The target was valine--tRNA ligase from Gammaproteobacteria.

Target sequence: MADLIDKEAELARLAKEVAKLDKDISLAEGKLNNPKFTDKAPAEIIAKEQEKLAQAQQAKEKLLQHKVRIETL

Starting nanobody, numbered sequentially along the chain: QVQLVETGGGLVQAGGSLRLSCAASGSISSVKFYGWFRQAPGKEREFVATITTGGGSTYYADSVKGRFTISRDNGKNMVYLQMHSLKPEDTAIYYCAAYVVNTSSGRRLTSYWGQGTQVTVSS

Predicted complex (target, then binder):
């Protein structure tokens, strides 16, 4: 009825997805924080890293919102 | 910490123009890049334009090149997005972003975002 979702399994799945996004975020932040990259790379390449970072951050926020909903079931 | 506030959104007819403003405050001397992004309903956040604080170099998404111009007023800590020849496809929430490069102790880049301003282009 209510709570047809296996909470532990869904929380474990969400944790794996968040960990993957954390790696993506860390990689993009590392590139954008590196003067060797930002001083040398074409602006197009810098912009693509900015977009990757923005999209990964948004995806993570959505997963964390979903995690909160699952925890309150 | 950096705070960003966007203004200038609204309803405009196709072919029209708008100028978005982003007021930056706080620890803004460390900002390396400013950017504009947009997000339409049901779509992922999309890059629009970026400008460097050092040399003022700019870059635009292909979909807005030639129609949009990003610029800064250093004395007023303002970032602008001048939009011309607007199309219904430009309808979105527009976000200003600031990227602060942390030089101490290997700290990560920090990105700051405004709450966004709605642009609606009617046909």
């Amino acid at each position: 009825m209510a709570d047809l979702i296996d909470k532990e399994a869904e929380l474990a799945r969400l944790a794996k997805e968040v960990a993957k996004l954390d790696k993506d975020i860390s990689l993009a932040e590392g590139k954008l924080n590196n003067p060797k990259f930002t001083d040398k790379a074409p602006a197009e390449i810098i912009a693509k890293e900015q977009e990757k970072l923005a999209q990964a951050q948004q995806a993570k926020e959505k997963l964390l919102q979903h995690k909160v909903r699952i925890e309150t079931l | 910490q950096v705070q960003l506030v966007e203004t200038g959104g609204g309803l405009v007819q196709a072919g029209g123009s708008l100028r978005l403003s982003c007021a930056a405050s706080g620890s803004i001397s460390s900002v390396k890049f400013y950017g504009w992004f947009r997000q339409a309903p049901g779509k992922e956040r999309e890059f629009v334009a970026t400008i460097t604080t050092g040399g003022g170099s700019t870059y635009y998404a292909d979909s807005v090149k030639g129609r949009f111009t990003i610029s800064r007023d250093n004395g007023k800590n303002m970032v602008y997005l001048q939009m011309h020849s607007l199309k219904p496809e430009d309808t979105a929430i527009y976000y200003c972003a600031a990227y602060v490069v942390n030089t101490s102790s290997g700290r990560r880049l920090t990105s700051y975002w405004g709450q966004g301003t709605q642009v609606t282009v009617s046909s």

All structures and changes in binding described here were computed, and none was measured.

## Mutant 1: R107N

The replacement R107N, in the binder's CDR3, left predicted affinity about the same. The arginine had made a backbone hydrogen bond to target N33, whereas the shorter asparagine kept no consistent contact. That bond therefore seemed dispensable, and the starting design remained the incumbent.

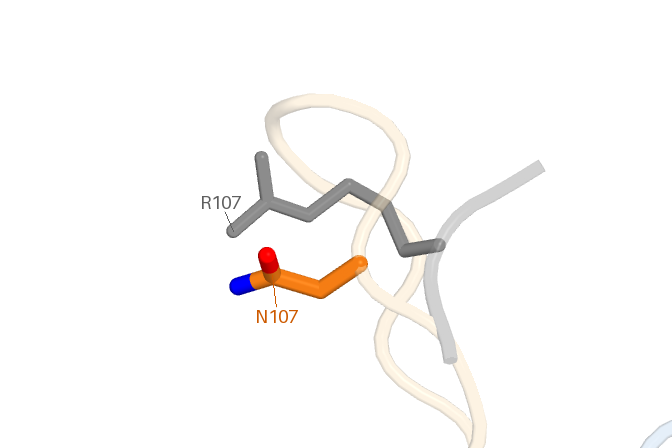
R107N, with the old side chain gray and the new one orange; target residues, blue in the close-ups, were too distant to draw here. In every panel, a dashed line is a polar contact in that particular model; the description keeps to bonds found in a majority of the models.

## Mutant 2: T50L

With T50L in CDR2, the design ranked far lower than the incumbent. Binder T50 had formed a hydrogen bond with target Q50, and the mutant could not be placed reliably on the target. Leucine is larger and has no hydroxyl, so it may have both crowded the glutamine and deprived it of a polar partner.

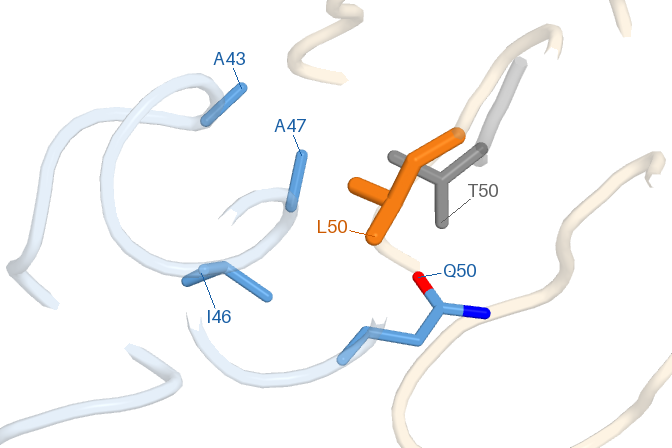
T50L with target A43, I46, A47 and Q50.

## Mutant 3: Y99I

Y99I, in CDR3, sharply decreased predicted affinity. The tyrosine had rested against target Q50, while isoleucine gave no dependable model of the complex. A short, branched side chain probably could not reproduce the reach of tyrosine's flat ring and polar tip.

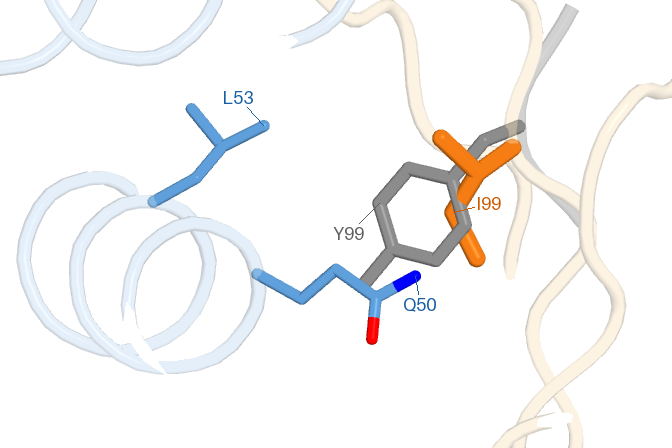
Y99I laid onto the earlier design's pose, with target Q50 and L53.

## Mutant 4: F33M+L109Q

F33M+L109Q changed CDR1 and CDR3 together and ranked far lower. In the incumbent, F33 lay against target T38 and I46, and L109 against target E29 and L32. The mutant's position on the target was uncertain. Exchanging a rigid ring for a flexible chain or putting an amide beside a target leucine could each have hurt, but their effects could not be separated.

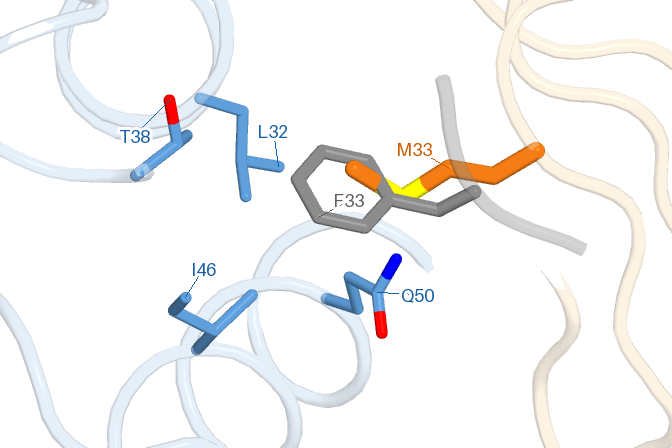
F33M with target L32, T38, I46 and Q50.

## Mutant 5: S111T

The CDR3 replacement S111T increased predicted affinity, and this mutant became the incumbent. Serine had made a hydrogen bond to target Q57, whereas threonine only grazed target L53 and Q57. These contacts did not explain the gain, although the added methyl group may have suited the nearby leucine or steadied the base of the loop.

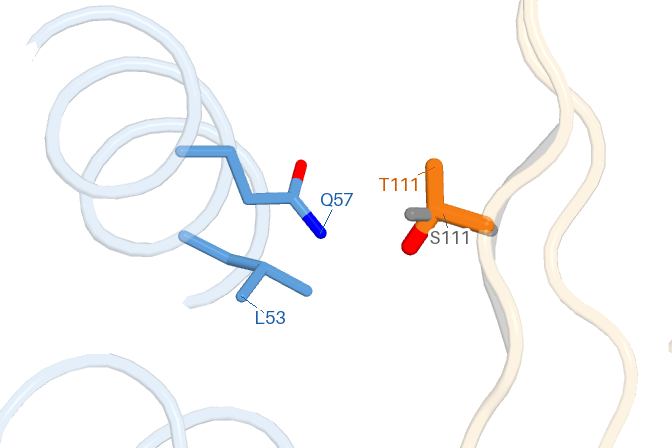
S111T with target L53 and Q57.

## Mutant 6: G106I+L109A

Adding G106I+L109A to the new incumbent's CDR3 caused a large decrease in predicted affinity. G106 had brushed target N33, and L109 had covered target E29, L32 and N33. No convincing bound arrangement emerged for the mutant. Isoleucine may have strained a turn that needed glycine's flexibility, or alanine may have been too small to fill the leucine's place.

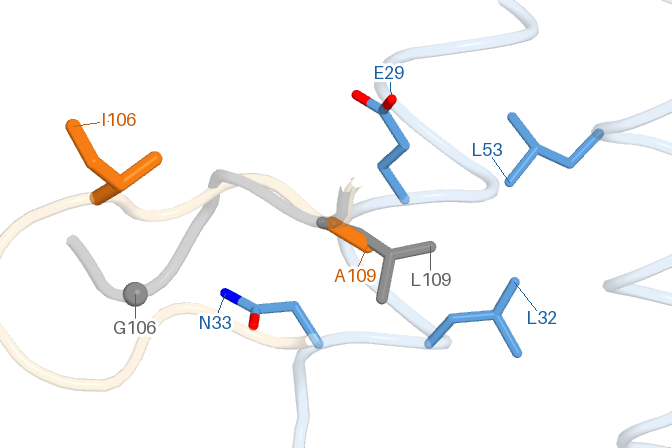
G106I+L109A with target E29, L32, N33 and L53.

## Mutant 7: Y99P

Y99P, in CDR3, ranked far below the incumbent. It removed the ring that had leaned on target Q50, and the resulting complex was too uncertain to interpret. Like isoleucine, proline lacks tyrosine's reach and hydroxyl, and it may also have distorted the strand leading into the loop.

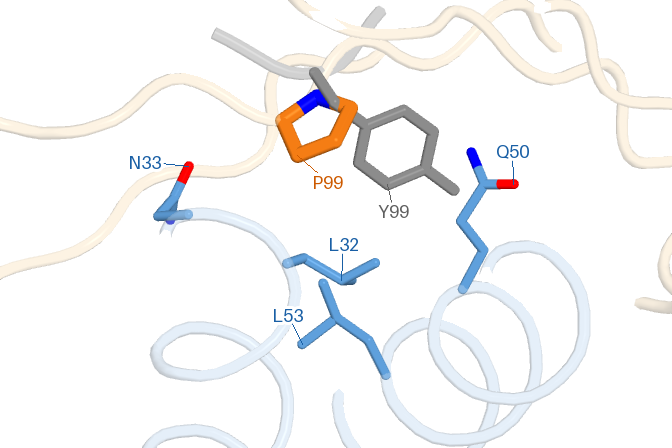
Y99P with target L32, N33, Q50 and L53.

## Mutant 8: L109V

L109V, in CDR3, ranked higher and was carried forward alongside S111T. Valine retained leucine's packing against target E29, L32 and N33. It also gained a hydrogen bond between its own backbone and that of E29, plus a backbone hydrogen bond to N33.

Elsewhere, binder Y99 now reached target L32, and binder R108 settled against target S26 and E29. Valine is shorter than leucine and favors an extended backbone, so it plausibly let the loop lie closer to the target helix while preserving hydrophobic contact.

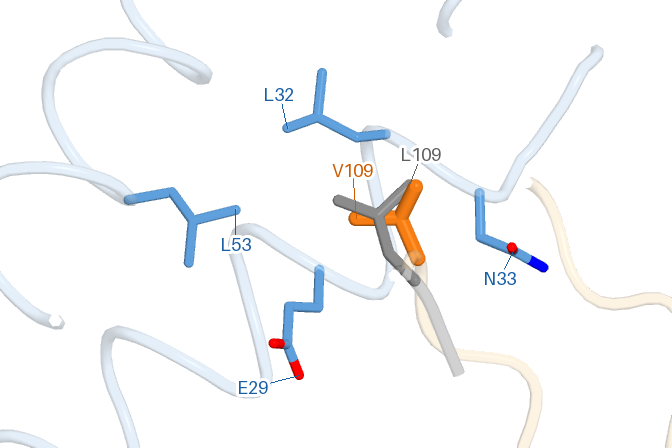
L109V with target E29, L32, N33 and L53.

## Mutant 9: Y99F

Predicted affinity decreased steeply with Y99F in CDR3. The incumbent's tyrosine sat against target L32 and Q50, and the mutant had no well-defined placement. Because phenylalanine keeps the ring, this pointed to the hydroxyl, which isoleucine and proline also lacked. No hydrogen bond from that group to the target was seen, however, so its role remained unclear.

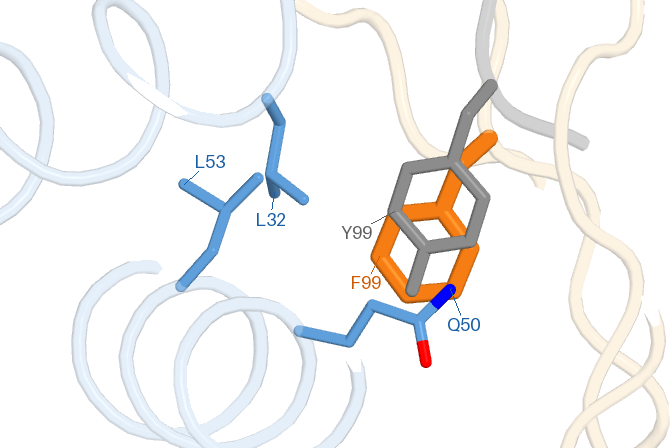
Y99F with target L32, Q50 and L53.

## Mutant 10: Y59I+T111D

Y59I+T111D, spanning CDR2 and CDR3, ranked far lower. Y59 had lain across target A43, E44 and A47, and T111 had lightly touched target L53 and Q57. The mutant docked differently, with I59 against target Q65, H66 and R69, and D111 without a lasting contact. Either the loss of the aromatic surface or a new charge near L53 could have disfavored the original arrangement.

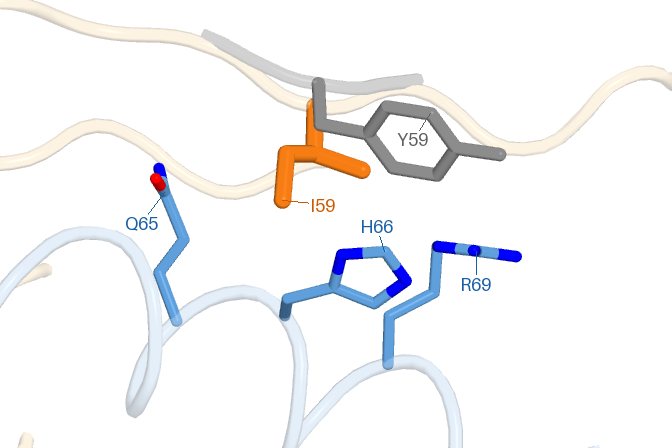
Y59I with target Q65, H66 and R69, the old binder laid onto the new pose.

## Mutant 11: R107F

In CDR3, R107F greatly decreased predicted affinity. The incumbent's arginine only skimmed target G30 and N33, yet the mutant yielded no trustworthy complex. Such slight contacts did not account for the loss. A hydrophobic ring may have been a poor fit for this part of the loop.

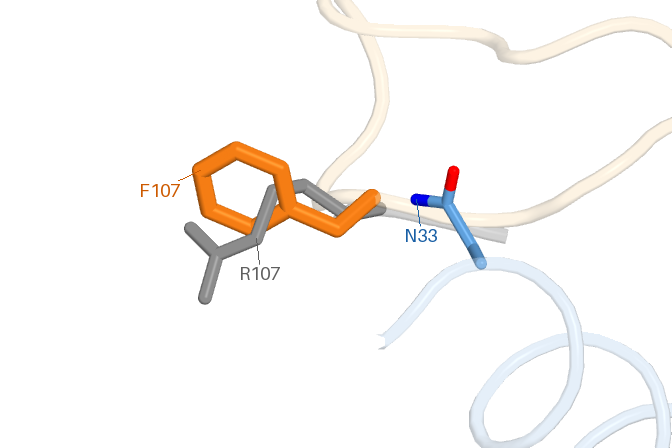
R107F with target N33.

## Mutant 12: R107H

R107H, at the same position, ranked far lower. Histidine made a backbone hydrogen bond to target N33 in place of arginine's glancing contacts, but binder V109 lost its packing against N33. Together with the phenylalanine result, this suggested that a ring here disturbed the fit of neighboring loop residues.

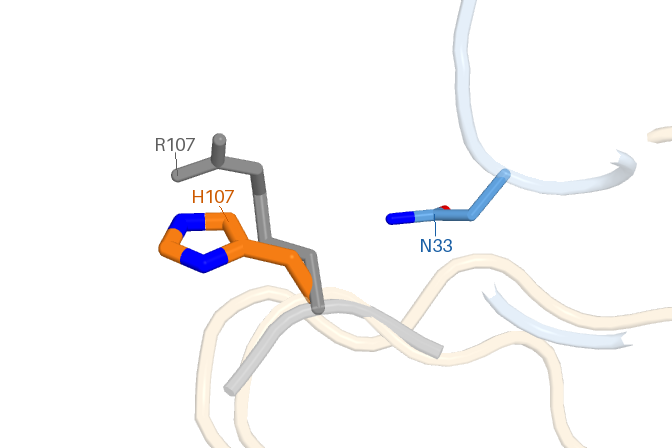
R107H with target N33.

## Mutant 13: F33L

The CDR1 replacement F33L brought a large decrease in predicted affinity. Phenylalanine had pressed against target T38 and I46, while the leucine mutant could not be positioned with confidence. Hydrophobicity alone was apparently insufficient without the ring's size and shape. The earlier double mutant containing F33M was consistent with that reading.

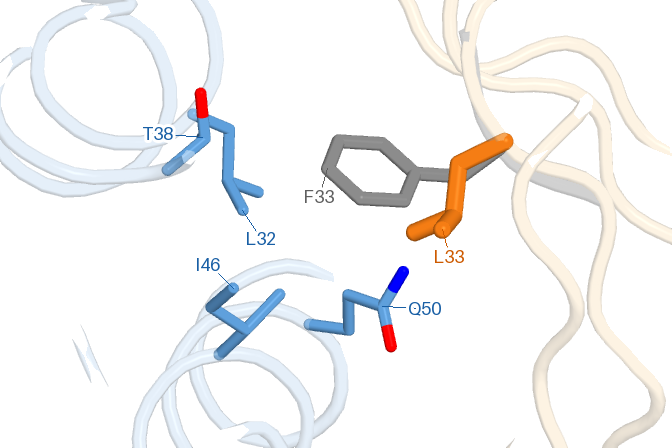
F33L laid onto the earlier design's pose, with target L32, T38, I46 and Q50.

## Mutant 14: K32M

With K32M in CDR1, the design ranked far below the incumbent. The lysine had formed a hydrogen bond with target T38 and a salt bridge with target D39, and no reliable binding mode was found without it. Methionine is similarly long and flexible but uncharged, so the missing amino group was the likely cause.

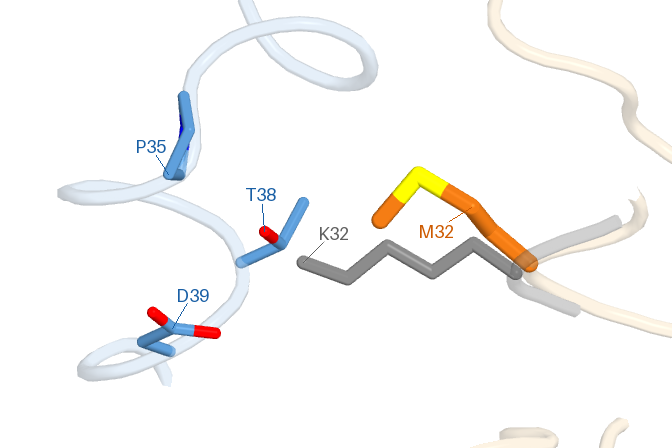
K32M with target P35, T38 and D39.

## Mutant 15: R107Q

R107Q, in CDR3, ranked about level with the incumbent and was not kept. Glutamine traded arginine's light touch on target G30 and N33 for a backbone hydrogen bond to N33. Histidine had made such a bond too, and asparagine had not, so the bond did not track the outcomes. The position seemed instead to accept polar, open-chain residues more readily than rings.

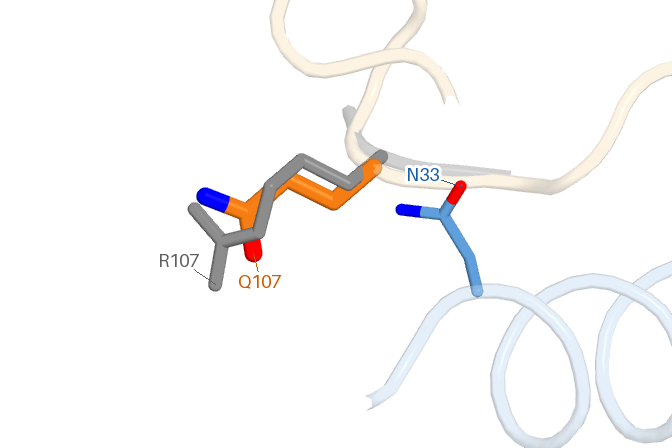
R107Q with target N33.

## Mutant 16: T52I+V101P

T52I+V101P, in CDR2 and CDR3 respectively, increased predicted affinity and became the incumbent. T52 had made no persistent contact, whereas I52 just reached target A43 and I46. V101 had grazed target L32 and N33, and P101 grazed only N33. Isoleucine may have added a little hydrophobic contact, and proline may have stiffened the loop in a useful shape. Neither was tried alone, so the gain belonged to the pair.

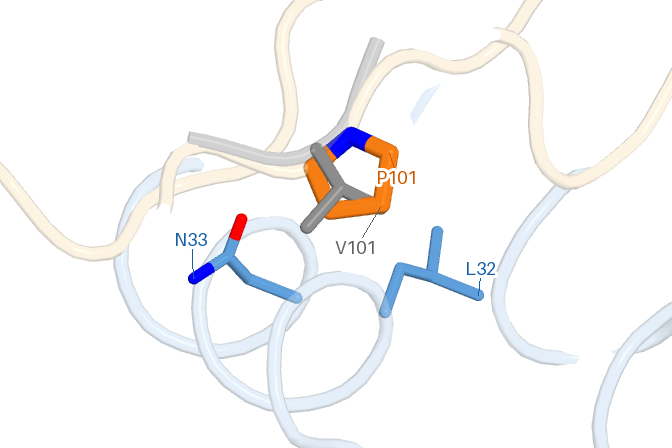
V101P with target L32 and N33.

## What the predictions favored

The best design carried T52I+V101P+L109V+S111T and ranked far higher than the start, with an interface modelled at moderate confidence.

Final sequence: QVQLVETGGGLVQAGGSLRLSCAASGSISSVKFYGWFRQAPGKEREFVATIITGGGSTYYADSVKGRFTISRDNGKNMVYLQMHSLKPEDTAIYYCAAYVPNTSSGRRVTTYWGQGTQVTVSS

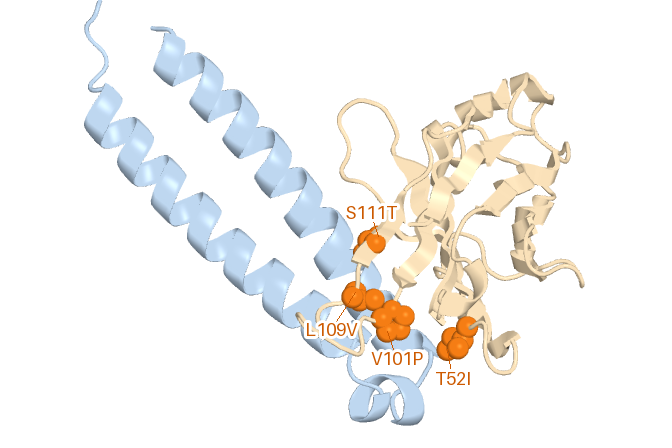
The final complex, with the target pale blue, the binder pale orange and side chains that differ from the start as orange spheres.

On this helical target, the predictions favored keeping the binder's aromatic contacts: F33 against target T38 and I46, and Y99, hydroxyl included, against target L32 and Q50. Binder Y59 probably belonged with them, although it was changed only as part of a pair. They also favored matched polar partners, with a positive K32 for target D39 and a small, hydrogen-bonding T50 for target Q50.

The framework supplied further contacts that no mutant tested. Binder F37, F47 and W113 together covered target A47, Q50, E51 and A54, while binder Q39, E44 and R45 provided hydrogen bonds to target Q55 and Q58.

Gains in predicted affinity came from modest changes around these anchors. The clearest structural preference was for a compact valine at binder position 109, with backbone hydrogen bonds to target E29 and N33. Its neighbor R108 formed a salt bridge with E29 in the final model. Threonine at 111 and the pairing of I52 with P101 were also favored.

The predictions argued against trimming the binder's aromatic residues at 33 and 99, making 32 or 50 nonpolar, and placing an aromatic ring at 107, where arginine or an amide side chain was tolerated.